The target is a nuclear transport factor 2 family protein from Allomuricauda, or possibly one domain of it: MGKIRISKQIILFIGVIAITSCASSTDQKQLDKEMVLQTLKKFDDAVIERDEATLNALTATNLSYGHSSGKIQEKAEFVDDVVNGSFQFVSITNDNQSVNISENVAIVRHILSADATNAGQPAKVHIGIIMVFQLDENDKMVLLARQAYRLPS

The starting binder is a nanobody of 121 residues: QVQLQESGGGLVQPGGSLRLSCAASGRTLSDPYDSWFRQAPGKEREFVAVAQWNVGITFYADSVQGRFTVSRDDAKNTVYLQMNSLKPEDTAVYYCAIDEDLDSIGGYDYWGQGTQVTVSS

Co-folded model of the target and the binder:
């Protein structure tokens, strides 16, 4: 019977990675909460005003815009529905809002309440929202994804 | 796919009543918008009533306010339009429509084939 000898050599190699701190990182645009909230307000205002040019400027080419029904729109369909559709927002309030930033991406959650019209008739919106904003290749913040979901009664 | 079928139309005297039904198949969720529209010959389709079930609100066209009532039976997946005190001007084909989204999609996604209501002495 050979005895098993366990050598407890805990070799702690703390690799000192020489992090070349780029002092010019201050030249790179950085995402912050104020920028996200200003972009969100411009987006909501463009939705209310049916402003096609602003909607196109504030949305990613590969936008994924999901509705509470499970329908998902690409950018062109989304913009067309806002500008030309029969549903029109009149006012928007975003409650219980949170913003979490990770690198060049921001995740916004809130409860959207709105007054609207649908085919010319009064309507109200009360729904949960997640939005994903990112800086694009030109350091412009755009909406990459949005999903609406039904709230419990 | 959601499919809608209206029924309950017919010929009725002025002052009479009808109840229209809109039977839905292929939906498993309460839709937020159930609406009724009508179209008289030679006229554009016009709004009659809408219910937003998720917020407990109903709206009616001025011409039908106080005479028409929208309701639903979730177990039967059916929406109703109770039409009382009917007038000749209520003569039209009546359509039900559903908008499944809560949040900025233009238009109603599904429409029925229509049911004729004729109010005549």
């Amino acid at each position: 019977m050979g005895k098993i000898r366990i050598s407890k050599q805990i070799i702690l190699f703390i690799g000192v990675i020489a992090i070349t701190s780029c002092a010019s990182s201050t030249d790179q645009k950085q995402l912050d909460k104020e920028m996200v909230l200003q972009t969100l307000k411009k987006f909501d205002d463009a939705v209310i005003e049916r402003d096609e040019a602003t909607l196109n400027a504030l949305t990613a080419t590969n936008l994924s815009y999901g509705h509470s029904s499970g329908k998902i729109q690409e950018k062109a369909e989304f913009v067309d529905d806002v500008v030309n559709g029969s549903f029109q927002f009149v006012s928007i309030t975003n409650d219980n809002q949170s913003v979490n930033i990770s690198e060049n991406v921001a995740i916004v959650r809130h409860i959207l309440s709105a007054d609207a019209t649908n085919a010319g008739q009064p309507a109200k919106v009360h729904i949960g929202i997640i939005m994903v904003f990112q800086l694009d290749e030109n350091d412009k913040m755009v909406l990459l994804a949005r999903q609406a979901y039904r709230l419990p009664s | 796919q959601v499919q809608l079928q209206e029924s309950g139309g017919g010929l009725v005297q002025p002052g009479g009543s009808l109840r229209l039904s809109c039977a839905a198949s292929g939906r498993t969720l309460s839709d937020p918008y159930d609406s009724w529209f009508r179209q008289a010959p030679g006229k554009e389709r016009e709004f009659v009533a809408v219910a937003q079930w998720n917020v407990g609100i109903t709206f009616y066209a001025d011409s039908v306010q106080g005479r028409f009532t929208v309701s639903r039976d979730d177990a039967k997946n059916t929406v109703y339009l109770q039409m009382n005190s009917l007038k000749p001007e209520d003569t039209a084909v009546y359509y039900c429509a559903i908008d499944e989204d809560l949040d900025s999609i233009g238009g109603y996604d599904y429409w029925g084939q229509g049911t004729q209501v004729t109010v005549s002495s």

The site lies mostly on the target's strands, around His67, Phe87, Asn118, Gln121 to Ile127 and Arg146, with loops supplying Ser68, Ser69 and Arg150. Residues are numbered sequentially along each chain, without an antibody scheme. Every structure and outcome here is a model's prediction, and none is a laboratory measurement.

What happens when CDR3 takes the edit G107I? It is predicted to be neutral, so the starting design remains the reference. The glycine's backbone hydrogen bond to target Ser86 gives way to isoleucine packing against target Ser86 and Ala119, apparently an even trade.

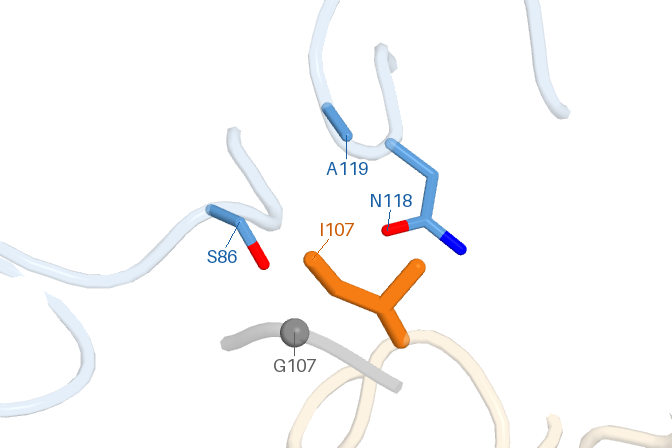
G107I near target Ser86, Asn118 and Ala119, with the old side chain gray, the new one orange and target residues blue. Here and below, any dashes link polar atoms that lie close in one sampled model; only those that persist from model to model count as bonds in the text.

How does Y33T, in CDR1, compare? It scores far above the reference and takes its place. The tyrosine rests on target Ala123 and hydrogen-bonds to the backbone of target Lys124, whereas threonine makes no lasting contact. Elsewhere, binder Ile105 reaches target Lys71, and binder Asp101 loses a hydrogen bond to target Ser69. These contacts do not explain the gain; perhaps removing the ring lets the loops settle differently.

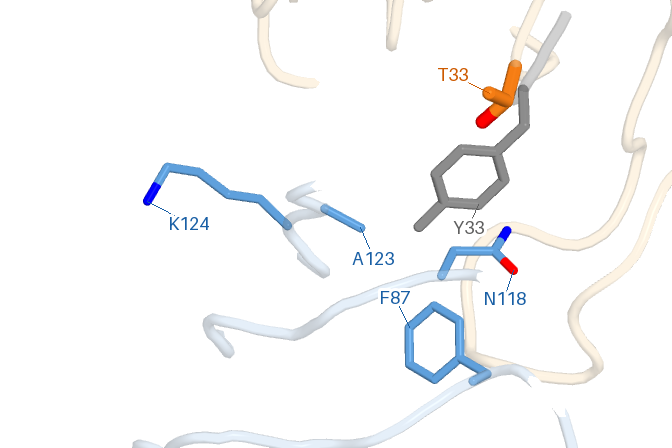
Y33T with target Phe87, Asn118, Ala123 and Lys124.

With Thr33 carried forward, what does L102R do in CDR3? The mutant is far less likely to bind, by the model, which cannot place it reliably. The leucine lies against target Ile127 and Arg150, its backbone hydrogen-bonded to target Ser68. Arginine would plausibly put positive charge beside positive charge while sacrificing a hydrophobic fit.

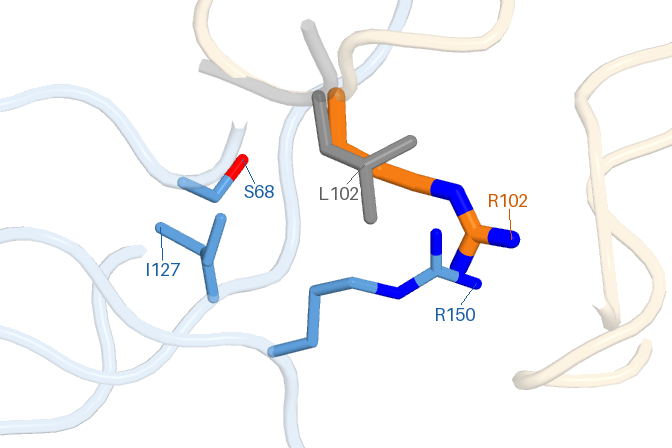
L102R with target Ser68, Ile127 and Arg150.

What about D99Q, I105Y and D109N together, all in CDR3? They score below the reference. Where Asp99 grazes target Asn118, glutamine hydrogen-bonds to it and meets target Phe87. The tyrosine trades isoleucine's contacts with target His67 and Lys71 for a broad patch including target Tyr65, His67, Phe78 and Phe89. However, Asn109 gives up the salt bridge to target Lys71, and binder Asp103 loses contacts with target His67 and Ser68. No single edit can be blamed, but extra packing evidently guarantees nothing.

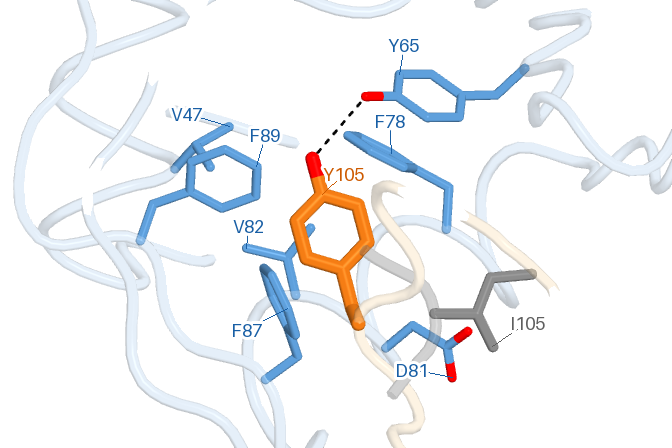
I105Y with target Val47, Tyr65, Phe78, Asp81, Val82, Phe87 and Phe89.

How does the model respond to D103F in CDR3? It predicts a very damaging edit and finds no dependable pose. The aspartate forms a salt bridge with target Arg146, hydrogen-bonds to target His67 and Ser68, and fits against target Ile127 and Ala148. A phenyl ring cannot supply those polar bonds and is probably too bulky.

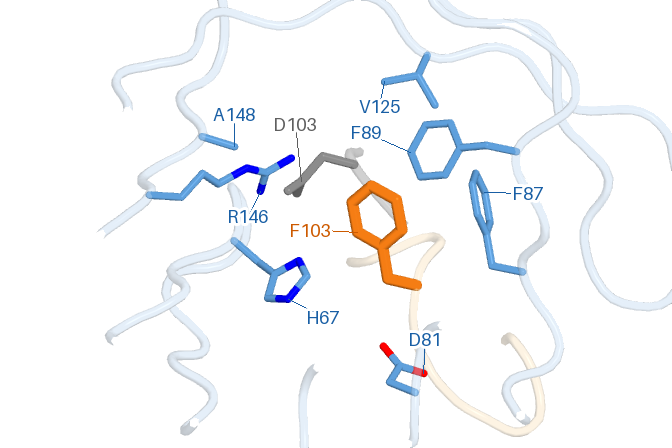
D103F, laid onto the earlier design's pose, with target His67, Asp81, Phe87, Phe89, Val125, Arg146 and Ala148.

Where do S30R and D31T in CDR1, combined with S104F in CDR3, leave the design? They put it far below the reference. Binder position 30 keeps its backbone hydrogen bond to target Arg150, while Thr31 loses the aspartate's faint contact with target Arg150 and Ser153. Ser104 nestles against target Phe87 and Phe89, but phenylalanine only brushes target His67 and Phe87. Aromatic stacking does not materialize, though the loss cannot be assigned to one edit.

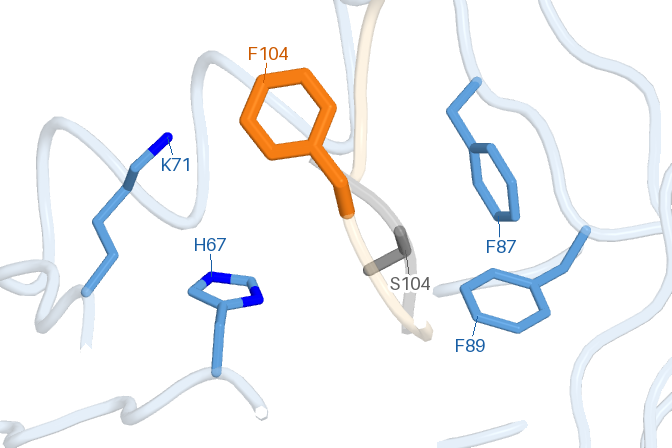
S104F with target His67, Lys71, Phe87 and Phe89.

What follows from V55H in CDR2 with D101T and I105K in CDR3? The set is predicted to be strongly deleterious, and its placement is uncertain. In the reference, Val55 skims target Lys124 and His126, Asp101 hydrogen-bonds to target His67 and Ser68, and Ile105 leans on target His67 and Lys71. Losing the carboxylate could matter, as could bringing lysine near lysine.

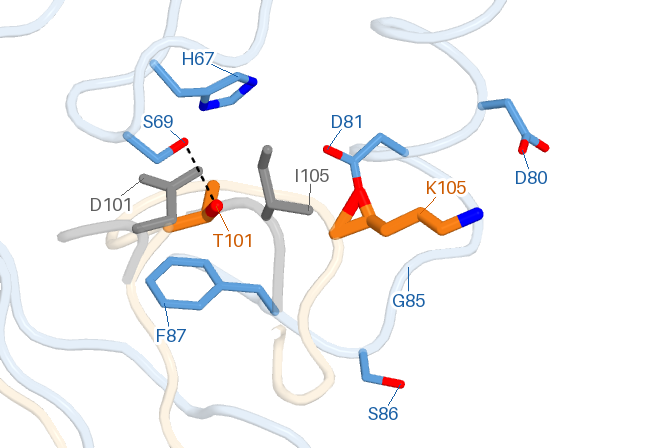
I105K and D101T with target His67, Ser69, Asp80, Asp81, Ser86 and Phe87.

What does CDR3 make of D109S? The edit is predicted to be tolerated, and the reference stays. The aspartate's salt bridge to target Lys71 disappears with nothing in its place, suggesting that this ion pair contributes little.

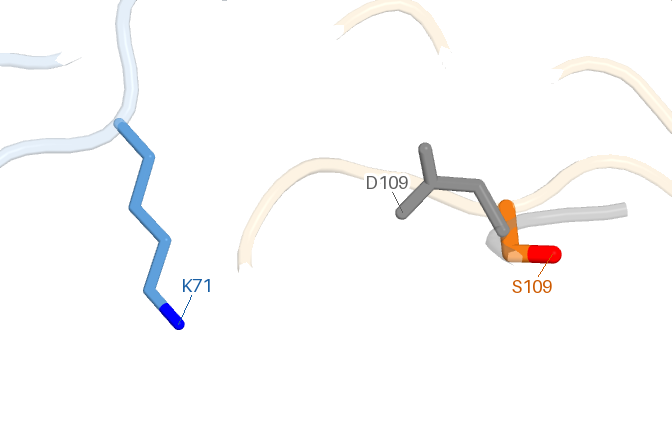
D109S with target Lys71.

And L102E, back at CDR3's leucine? This mutant scores far below the reference. Glutamate keeps the backbone bond to target Ser68 and forms a salt bridge with target Arg150, but the packing on target Ile127 goes, as does binder Ser30's bond to target Arg150. Since both charges fare badly here, leucine's shape and hydrophobicity probably matter more than charge pairing.

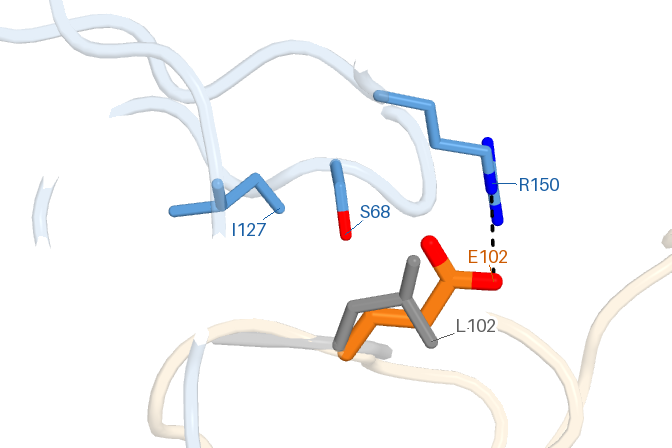
L102E with target Ser68, Ile127 and Arg150.

How do the CDR3 edits D101S, L102Y and I105L fare together? By the model, they make binding far less likely, and no trustworthy arrangement emerges. They replace the aspartate bonded to target His67 and Ser68, the leucine on target Ile127, and the isoleucine on target His67 and Lys71. Their effects cannot be separated, although the result fits the sensitivity of binder position 102.

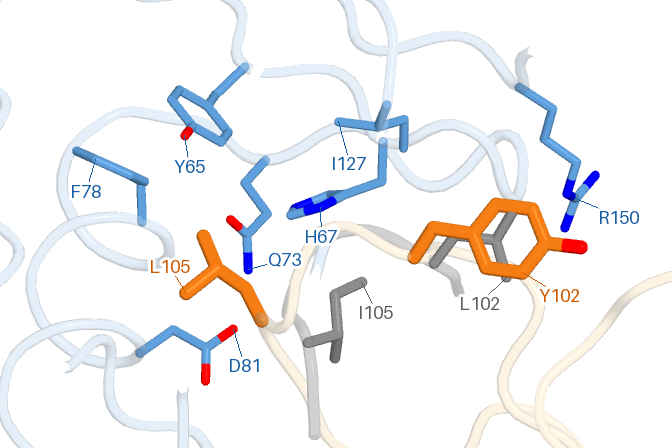
I105L and L102Y with target Tyr65, His67, Gln73, Phe78, Asp81, Ile127 and Arg150.

What is the effect of L29G in CDR1? It is predicted to be deleterious. Leucine packs against target Arg150, which glycine scarcely reaches. CDR3 contacts shift too: binder Ser104 leaves target Phe89, and binder Ile105 moves from target Lys71 to Asp81. Lost packing and a more flexible loop are both plausible causes.

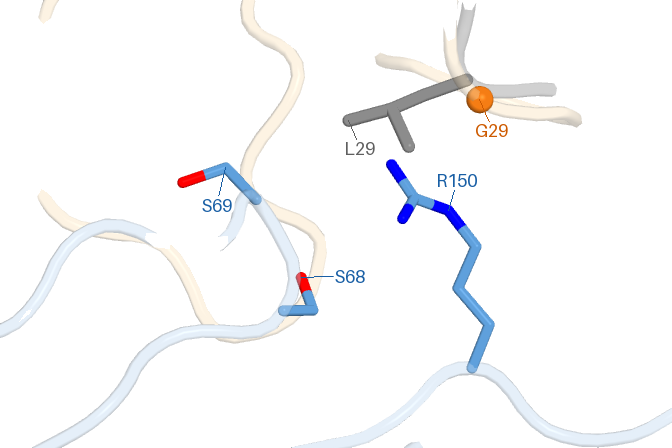
L29G with target Ser68, Ser69 and Arg150.

What does N54R bring to CDR2? It scores far below the reference, with no convincing pose. The asparagine hydrogen-bonds to the backbone of target His126, a job suited to a short amide. A long, charged arginine probably cannot reproduce that geometry.

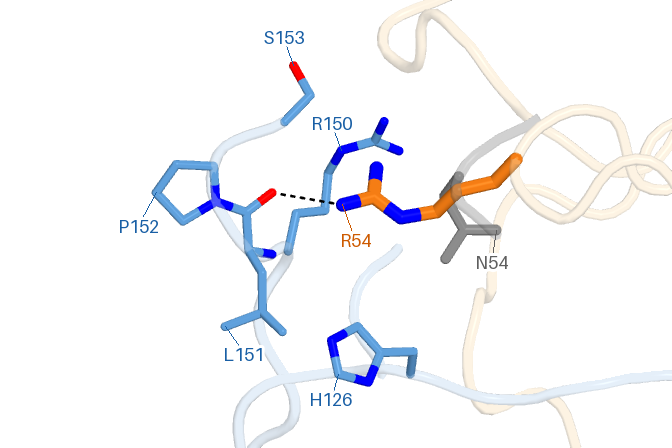
N54R with target His126, Arg150, Leu151, Pro152 and Ser153.

How does D31S, in CDR1, do by itself? The model predicts heavy damage. Serine loses only the aspartate's glancing contacts with target Arg150 and Ser153, while binder Asp101 moves its hydrogen bonding from target Ser68 to Ser69. Such small changes leave the size of the drop unexplained.

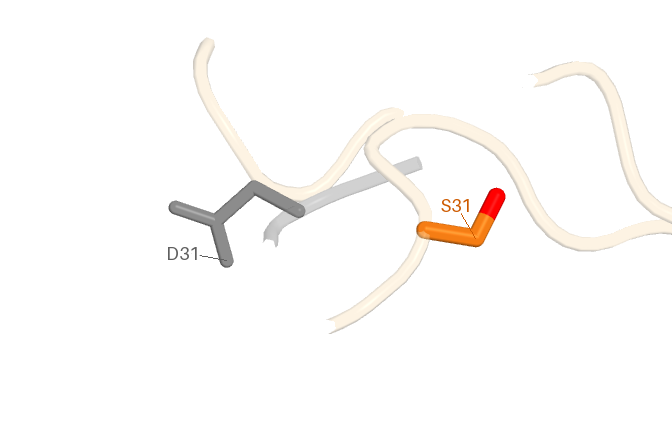
D31S, with the old binder laid onto the new pose and no target residue close enough to draw.

What happens with S104R in CDR3? The mutant is far more likely to bind, by the model, and becomes the reference. Serine packs on target Phe87 and Phe89; arginine packs on target His67 and Phe87 and forms a salt bridge with target Asp81. Its long chain seems suited to lying along the rings while delivering a charge to the acid beyond. Binder Val55 and Phe59 also gain packing on target Lys124 and Gln121, respectively, while binder Ile105 leaves target His67 and Lys71.

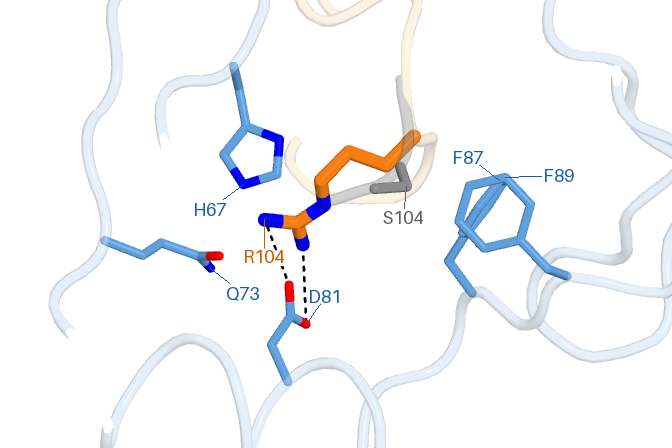
S104R with target His67, Gln73, Asp81, Phe87 and Phe89.

With Thr33 and Arg104 in place, what do D31L in CDR1 and E100L and G107I in CDR3 do? Together they are predicted to be beneficial, and all three join the reference. Binder position 31 makes no stable contact before or after. Positions 100 and 107 give up backbone hydrogen bonds to target Arg150 and Lys71, respectively, and now touch the target only lightly. Meanwhile, binder Arg104 gains a hydrogen bond to target His67, binder Tyr108 gains one to target Asn118, and binder Ile105 meets target Ala123. The benefit may therefore be indirect, and no one edit can claim it.

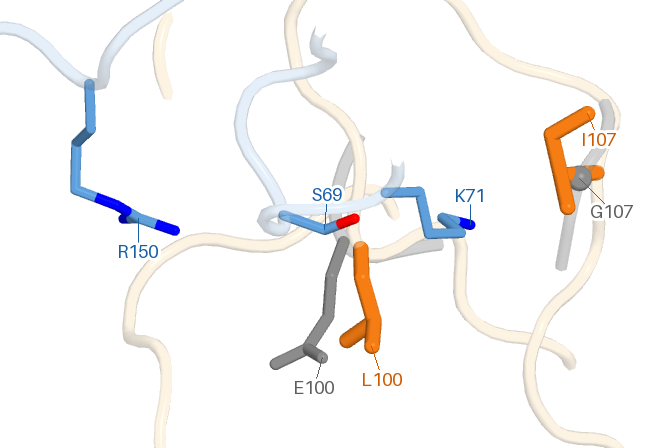
E100L and G107I with target Ser69, Lys71 and Arg150.

What comes of L31E in CDR1, Q52D in CDR2 and L100Q in CDR3? The mutant scores far below the reference and cannot be positioned with confidence. The two leucines have little or no target contact, but Gln52 rests on target Ala123 and hydrogen-bonds to the backbone of target Lys124. Aspartate is shorter and cannot donate a side-chain hydrogen bond, which makes it a suspect, though it is not tested alone.

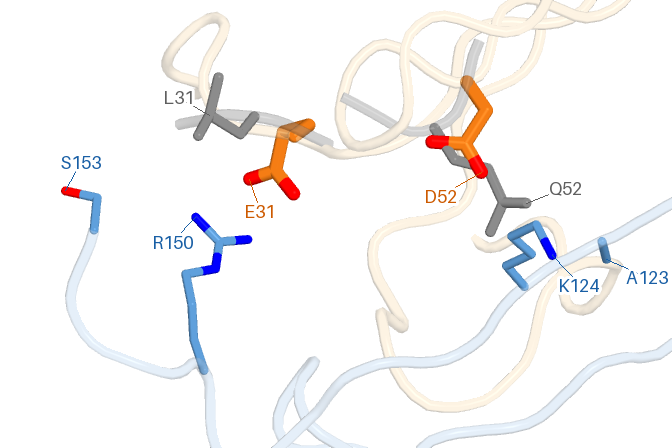
Q52D and L31E with target Ala123, Lys124, Arg150 and Ser153.

The best design overall carries D31L, Y33T, E100L, S104R and G107I, and scores far above the start with a confidently predicted interface: QVQLQESGGGLVQPGGSLRLSCAASGRTLSLPTDSWFRQAPGKEREFVAVAQWNVGITFYADSVQGRFTVSRDDAKNTVYLQMNSLKPEDTAVYYCAIDLDLDRIGIYDYWGQGTQVTVSS

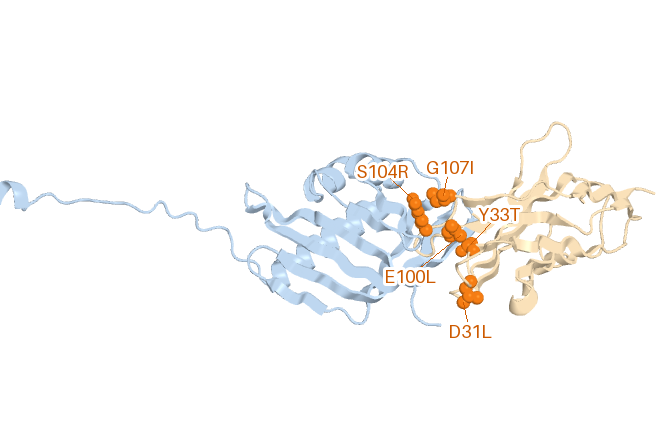
The final complex, with the target pale blue, the binder pale orange and the side chains that differ from the start as orange spheres.

The predictions favor a CDR3 built around binder positions 101 to 104. Asp101 engages target His67, Ser69 and Lys71; Leu102 offers a hydrophobic surface to target Arg150; Asp103 pairs with target Arg146; and Arg104 reaches along target His67 and Phe87 to Asp81. In CDR2, the amides of Gln52 and Asn54 bond to the target backbone at Lys124 and His126. In CDR1, the model prefers leucine to glycine at 29 and threonine to tyrosine at 33, whereas CDR3's Asp109 appears dispensable. The predictions argue against either charge at binder position 102, a phenyl ring at 103, arginine at 54 and serine at 31, and against assuming that an added contact makes a better design.